Designing a minibinder against a Massilia barstar-domain protein

A phenylalanine on the last strand of the target, a barstar (barnase inhibitor) domain-containing protein from Massilia, offers an aromatic ring amid acidic neighbours. An 89-residue minibinder meets it with a strand and a helix. Everything said here about structures and binding comes from computed predictions, not measurements.

Target: MSTAAWIYDASIVIRNARQPEAFNAIRTSFEGCDSFFAERARAERDFPAFLESIGFTSQRQEGALLIDGGDIDIITNWLIRLFDTLGPFVEAGGVLEIRDEEGEQMTFCYDGNQMDIEFSE

Starting binder: MRRRRIPDRISLRLDRGVLLPPDIDREEFLEFLRRKIGKAAAKVLMMLLESNYEDGKGYPATVYNENTGESSTIEELIAEFRREKAAAA

This is the structural model for those sequences.
Amino acid sequence: MSTAAWIYDASIVIRNARQPEAFNAIRTSFEGCDSFFAERARAERDFPAFLESIGFTSQRQEGALLIDGGDIDIITNWLIRLFDTLGPFVEAGGVLEIRDEEGEQMTFCYDGNQMDIEFSE
Amino acid sequence: MRRRRIPDRISLRLDRGVLLPPDIDREEFLEFLRRKIGKAAAKVLMMLLESNYEDGKGYPATVYNENTGESSTIEELIAEFRREKAAAA
């Protein structure tokens, strides 16, 4: 199942030292999945290259990577799985705001340990 | 004066749980969820449940009401749905 949606805002910070571990967690999470994300996770050499290959933008900051946007137009269970998998690696306070074609908003929120999905209304 | 009524804030936390039982009518359960957790959260939760069915992987969620601190698992929501259906019969 999927729905048309796009990124409204993004501020997800992952420290450089955690990037290899985060990318390995993604590969493990998608092991055996028939998903574009699984294919890209196997094909790309590092986490920033993987993010770019699936349409996300990031900036290198001192000691960290900031995911600050993405050119996506669809929400799938695989996208949710991806950002859920990142939960342990994202600095507390991280957010990814997504809006669907009906104007409904969801926000991936990070507390430094895991992700929750919050809804407006 | 702080203001207007603050609407219920619903959040989902993903975990490993039980599949939606095949005897549950999809449209009825979706309508039940809309009443309980709102349109947006209901859509996402059903998306996860449907994808789990197709891909054979579990993607259940725990639903939190951030205003009250109460939470419900998928199993608990299913049980409530069944009680509601039984009462309406």
């Amino acid at each position: 199942m999927s729905t048309a949606a796009w990124i409204y805002d993004a501020s997800i910070v992952i420290r450089n030292a955690r990037q290899p571990e985060a990318f390995n967690a993604i590969r493990t999470s998608f092991e055996g999945c028939d998903s574009f994300f699984a294919e890209r996770a196997r094909a790309e050499r590092d986490f920033p290259a993987f993010l770019e290959s699936i349409g996300f933008t990031s900036q290198r900051q001192e000691g960290a990577l900031l995911i600050d946007g993405g050119d996506i137009d669809i929400i799938t269970n695989w996208l949710i799985r991806l950002f859920d998998t990142l939960g342990p690696f994202v600095e507390a306070g991280g957010v990814l705001e997504i809006r669907d074609e009906e104007g409904e908003q969801m926000t991936f929120c990070y507390d430094g340990n895991q992700m929750d999905i919050e809804f407006s209304e | 004066m702080r203001r207007r009524r603050i609407p219920d804030r619903i959040s989902l936390r993903l975990d490993r749980g039980v599949l939606l039982p095949p005897d549950i009518d999809r449209e009825e359960f979706l309508e039940f969820l809309r009443r309980k957790i709102g349109k947006a959260a209901a859509k996402v939760l059903m998306m996860l449940l449907e994808s789990n069915y197709e891909d054979g992987k579990g993607y259940p969620a725990t639903v939190y009401n951030e205003n009250t601190g109460e939470s419900s698992t998928i199993e608990e929501l299913i049980a409530e749905f069944r009680r509601e259906k039984a009462a309406a019969a």

That phenylalanine is target F119. Binder I10 and L12 form backbone hydrogen bonds with target F119 and I117, while A40, A41 and V44 of the binder's second helix gather around the ring. Each design is compared with its parent, the best design so far.

Design 1. What do L12→F and R13→M do in the loop after the binder's first strand? Result: predicted affinity falls, and the parent stays. F12 preserves the leucine's contacts, but M13 loses the salt bridge to target D116 and only grazes target Q114. The missing charge is a plausible cause, though the two mutations are not separated.

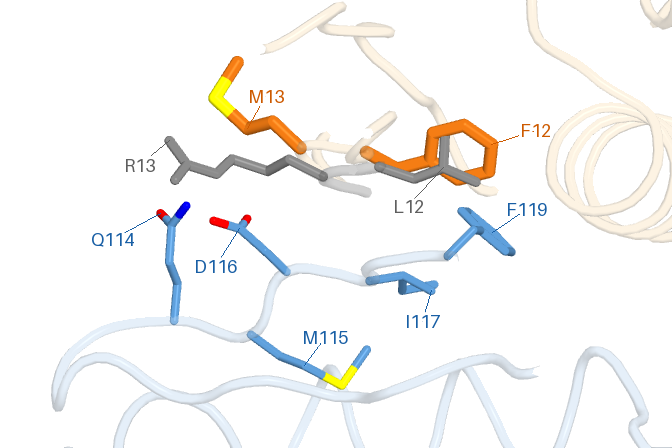
L12→F and R13→M near target Q114, D116, I117 and F119, with old side chains gray, new ones orange and target residues blue. Dashes in these pictures mark polar contacts in a single prediction; the text follows the consensus of the predictions, so the two can differ.

Design 2. How does L12→R fare alone? Result: a large predicted loss, and it is dropped. Leucine bonds to the backbone of target I117 and rests against target F119, whereas the arginine variant cannot be placed reliably. A charge probably suits this nonpolar contact poorly.

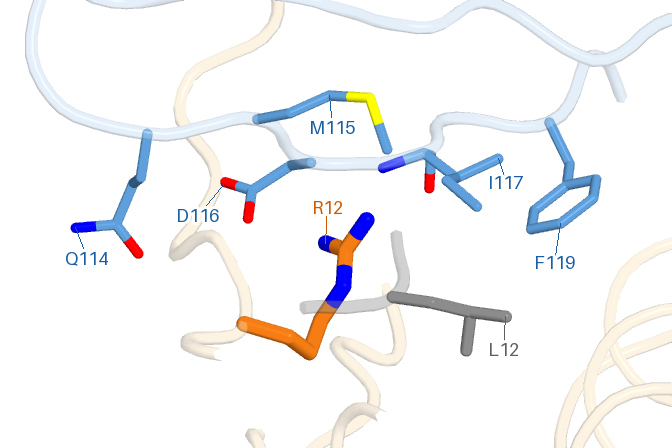
L12→R laid onto the parent's pose, near target I117 and F119.

Design 3. What follows from S11→D in the binder's first strand? Result: the design ranks lower and is set aside. Serine lies against target E118, so aspartate brings two negative charges together, and they probably repel. Binder M47 also loses touch with target M1 and S2.

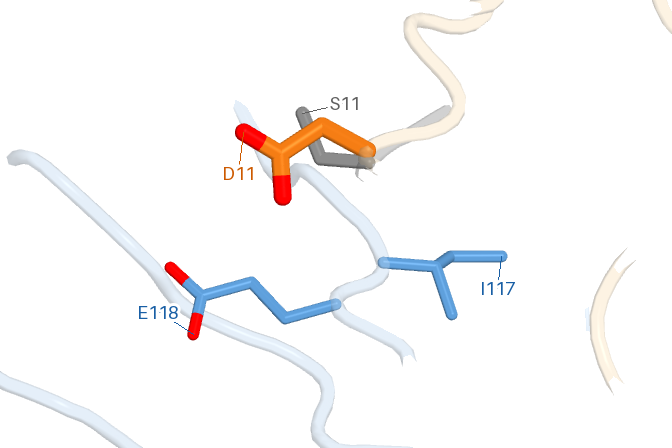
S11→D beside target I117 and E118.

Design 4. What about L30→Y in the binder's first helix, with E66→L in a loop? Result: a predicted gain, and both mutations enter the parent. Position 30 has no steady target contact before or after. L66 reaches target E118, which the glutamate did not, and binder I10 gains contact with target F119 as binder S11 leaves E118. Removing an acid near an acidic strand may help, but neither mutation is tested alone.

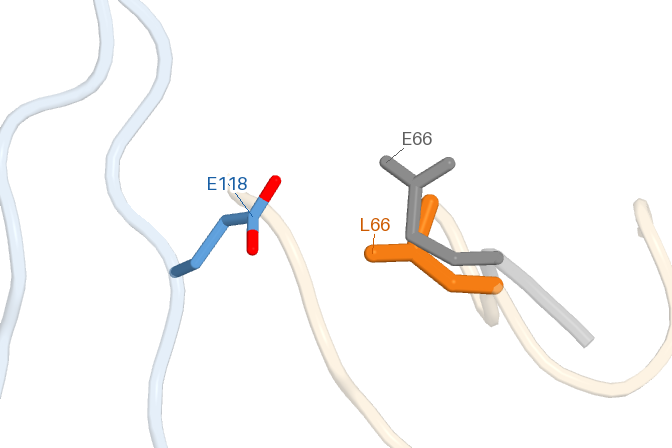
E66→L beside target E118.

Design 5. How do K43→R in the second helix and D55→M in a loop compare with the parent? Result: predicted affinity is about unchanged, and neither is kept. R43 retains the salt bridge to target E102 but trades the one to D100 for contacts with target M1 and T3. M55 leans on target W78 and R81, where aspartate only brushed W78. Binder I10 and V44 lose some packing, so gains and losses may cancel.

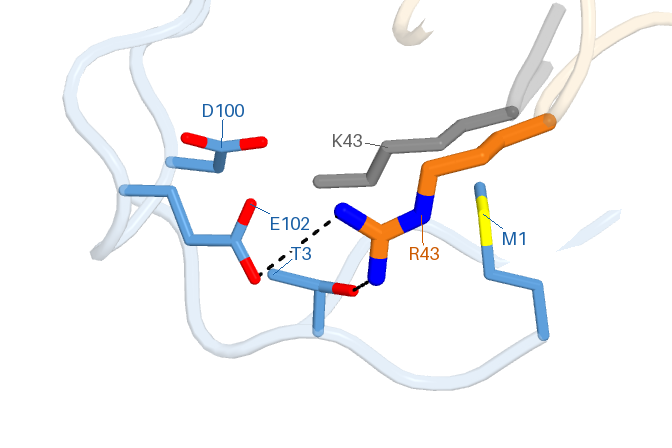
K43→R among target M1, T3, D100 and E102.

Design 6. What happens with the loop mutations R13→M and D55→G? Result: this is a poorer predicted binder, so the parent stands. M13 still touches target Q114 but gives up the salt bridge to D116, and glycine loses a faint contact with target W78. The echo of design 1 suggests that the arginine matters, without isolating it.

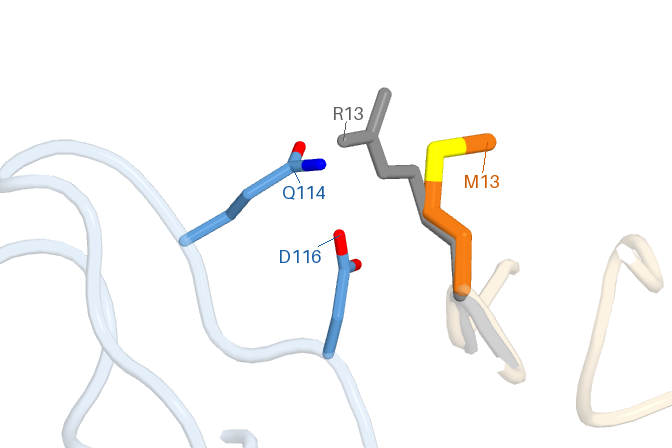
R13→M near target Q114 and D116.

Design 7. What does D55→M do by itself? Result: it ranks lower and is discarded. Methionine makes fuller contact with target W78 than aspartate does, so the contacts do not explain the loss. By comparison, K43→R may have offset this cost in design 5.

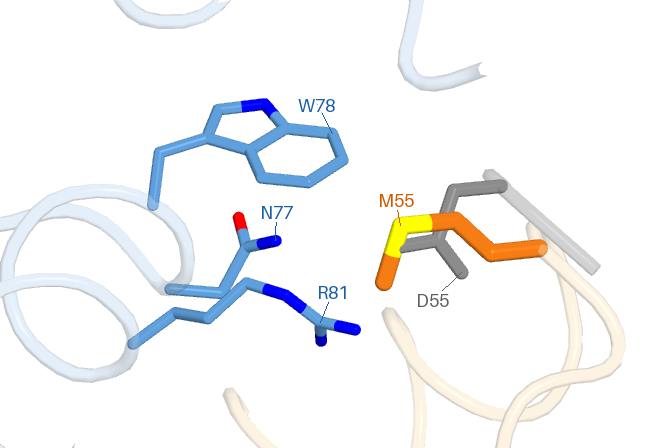
D55→M near target N77, W78 and R81.

Design 8. Where do L14→G in the loop and E76→D in the binder's third helix lead? Result: predicted affinity rises, and both are carried forward. Glycine gives up the leucine's contact with target D84, and binder position 76 has no steady contact in either form. The pose shifts, however. Binder D8 replaces I10 as backbone partner of target F119, binder L12 loses its bond to target I117, and binder R9 gains a salt bridge to target D116. Glycine's flexibility may permit this new strand pairing, though its share is untested.

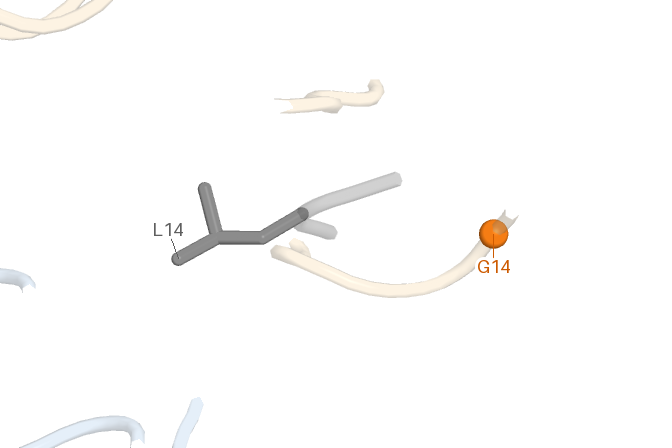
L14→G, with the old binder laid onto the new pose.

Design 9. What is the effect of R13→S with M47→Y in the second helix? Result: a predicted loss, leaving the parent in place. Serine gives up the hydrogen bond to target Q114 and the salt bridge to D116. Methionine nestles among target M1, S2, T3, I75, T76, N77 and I80, of which tyrosine keeps only M1, I75 and I80. A rigid ring may follow this surface less well than a flexible chain.

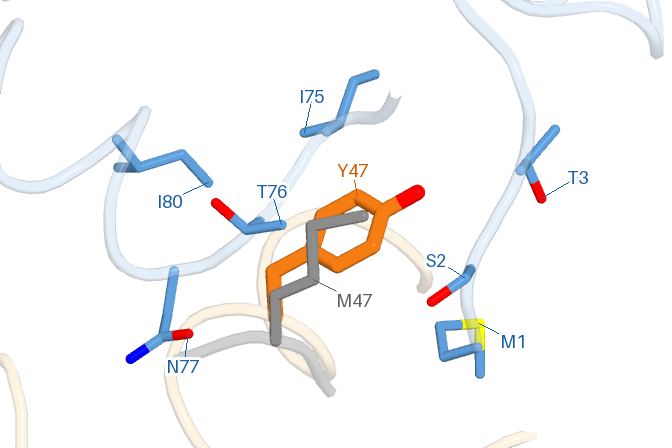
M47→Y among target M1 to T3, I75 to N77 and I80.

Design 10. And histidine at both positions, R13→H and M47→H? Result: the design ranks lower, and neither is retained. H13 exchanges the salt bridge to target D116 for a hydrogen bond to target D84. H47 bonds to the backbone of target I75 but lets go of I80 and the target's N-terminus. As in design 9, binder K43 and E50 lose target M1. The new hydrogen bonds apparently do not repay these losses.

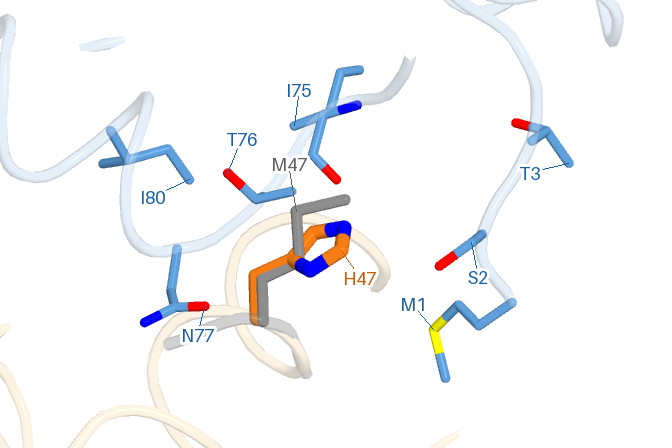
M47→H among target M1 to T3, I75 to N77 and I80.

Design 11. In the shifted pose, how does L12→R fare alongside K39→N in the second helix? Result: predicted affinity falls, and both are dropped. R12 turns a packing contact with target D84 into a salt bridge, but neighbouring binder R13 loses its hold on target Q114 and D116. N39 touches target E104, as lysine did. The disturbance at R13 may outweigh the new charge pair.

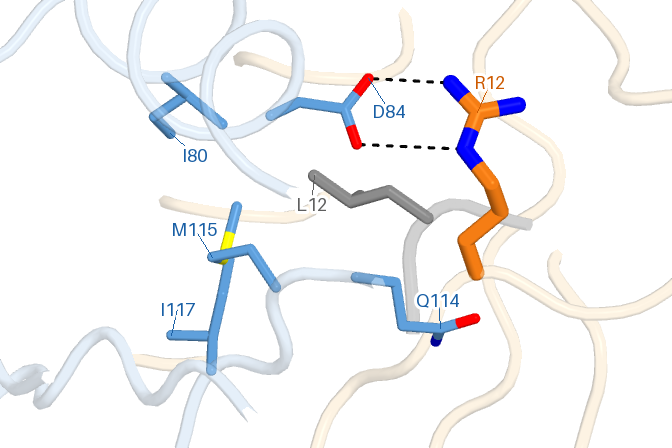
L12→R near target I80, D84 and Q114.

Design 12. What comes of A40→W and A41→L in the second helix? Result: a far poorer predicted binder, which is not kept. Both positions still touch target F119, and tryptophan extends to target T3, A5, D100 and M106. Yet binder K43 loses its salt bridges to target D100 and E102. The added bulk seems to displace pairings worth more than the extra contact.

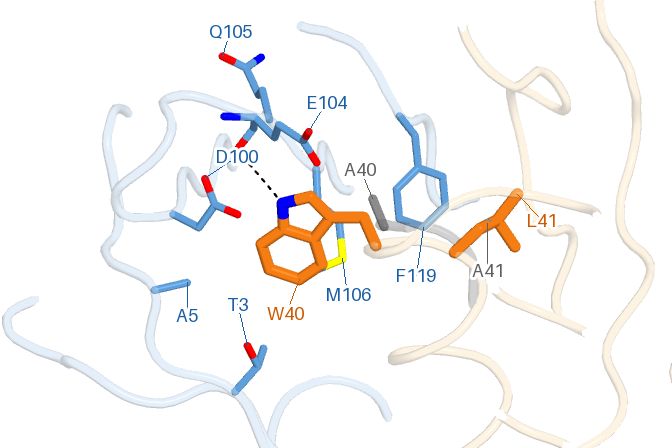
A40→W and A41→L near target D100, E104, M106 and F119.

Design 13. What about A40→S, with Y53→F in a loop? Result: a predicted loss, so the parent remains. Serine stays against target F119 and now hydrogen bonds to E104. F53 meets target R81 more fully than tyrosine did, while binder E50 loses packing against target M1. These modest changes offer no clear explanation.

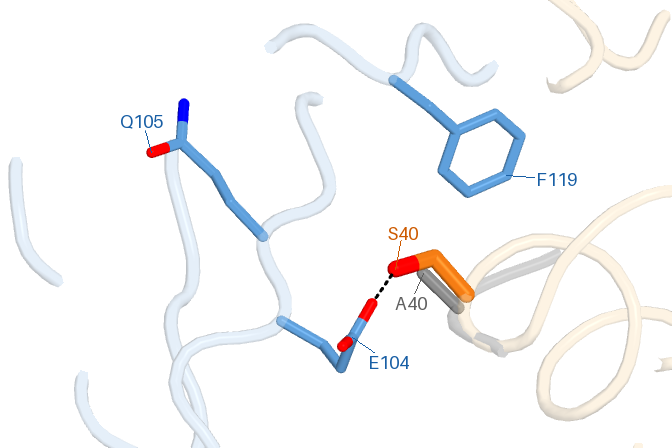
A40→S near target E104 and F119.

Design 14. How do S11→N and K43→Q affect the binder? Result: predicted affinity falls sharply, and both are discarded. N11 gains a hydrogen bond to target D116, which serine hardly reached. Neutral Q43 loses the salt bridges to target D100 and E102, and binder M47 and E50 lose contacts at the target's N-terminus. As in design 12, a large loss accompanies the broken bridges, making them the likelier cause.

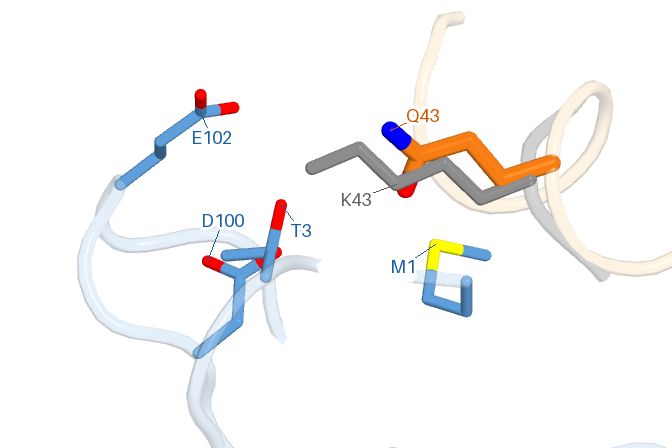
K43→Q among target M1, T3, D100 and E102.

Design 15. What does D8→R do in the first strand? Result: it gives a better predicted binder, the new parent. R8 keeps the backbone bond to target F119 and adds packing against that residue. The longer side chain and the charge reversal near an acidic strand may both help. Binder R13 loses its salt bridge to target D116, so that particular pair appears dispensable here.

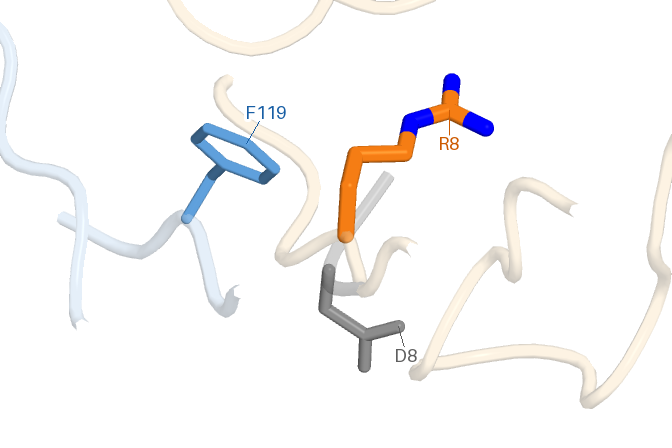
D8→R beside target F119.

Design 16. What follows from R5→N in the binder's opening loop and R9→N in its first strand? Result: the design ranks far lower and is set aside. N5 loses the salt bridges to target E104 and E121. N9 still touches target D116, but without a salt bridge or the contact with E118. Positive charge probably matters along this acidic stretch, though the loss cannot be divided between the mutations.

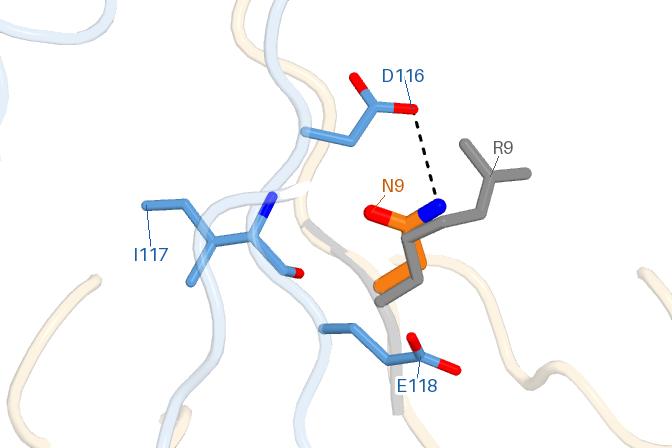
R9→N near target D116, I117 and E118.

Design 17. How do the loop mutations L12→F and Y59→M fare? Result: predicted affinity falls, and neither is kept. F12 reaches beyond target D84 to I80, M115 and I117. M59 adds contact with target I80 but lacks the tyrosine's hydrogen bond to target D84, and binder K39 replaces R34 as a partner of target E102. The extra nonpolar contact may not make up for the lost bond.

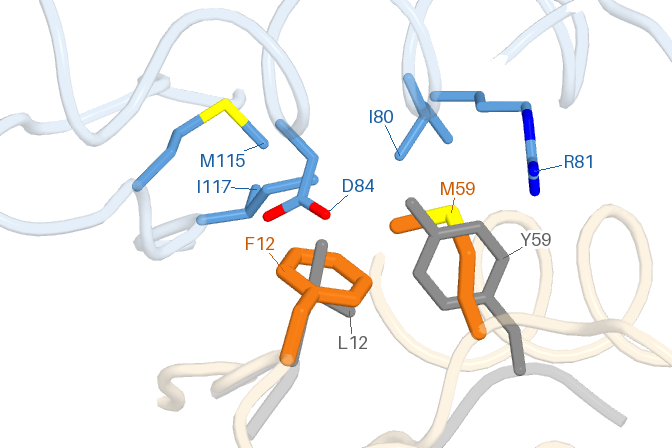
L12→F and Y59→M near target I80, R81, D84, M115 and I117.

The best overall is design 15, which carries D8→R, L14→G, L30→Y, E66→L and E76→D. It ranks far higher than the start, and its interface is predicted with confidence.

Final binder: MRRRRIPRRISLRGDRGVLLPPDIDREEFYEFLRRKIGKAAAKVLMMLLESNYEDGKGYPATVYNLNTGESSTIEDLIAEFRREKAAAA

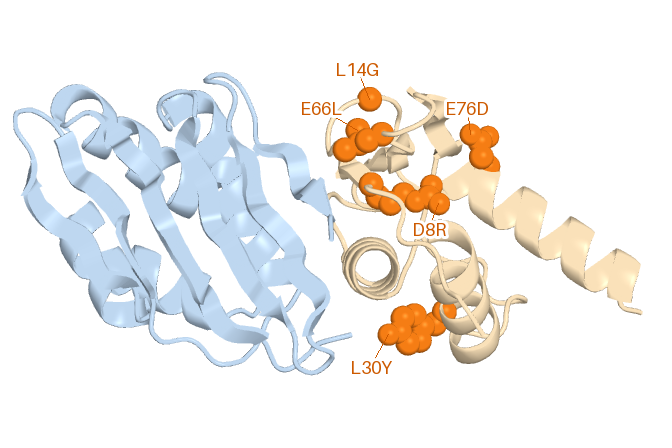
The final complex, with the target pale blue, the binder pale orange and the side chains that differ from the start as orange spheres.

The predictions favor a binder strand that pairs with the target's last strand, binder R8 with target F119 and binder I10 with target I117. Around it they favor positive side chains facing the target's acids: binder R5 at E104 and E121, binder R9 at D116, binder R13 at D84, and binder K43 at D100 and E102. On the second helix, they favor small residues at 40 and 41 beside target F119, nonpolar V44 and L48 against target I80, and flexible M47 between the target's N-terminus and its I75 loop. Binder Y59 adds a hydrogen bond to target D84.

Many of these preferences are inferred from paired mutations. With that caution, the predictions argue against placing acids beside the target's acidic strand, neutralizing the binder's salt-bridging residues, or adding bulk that gains contact at the expense of those bridges.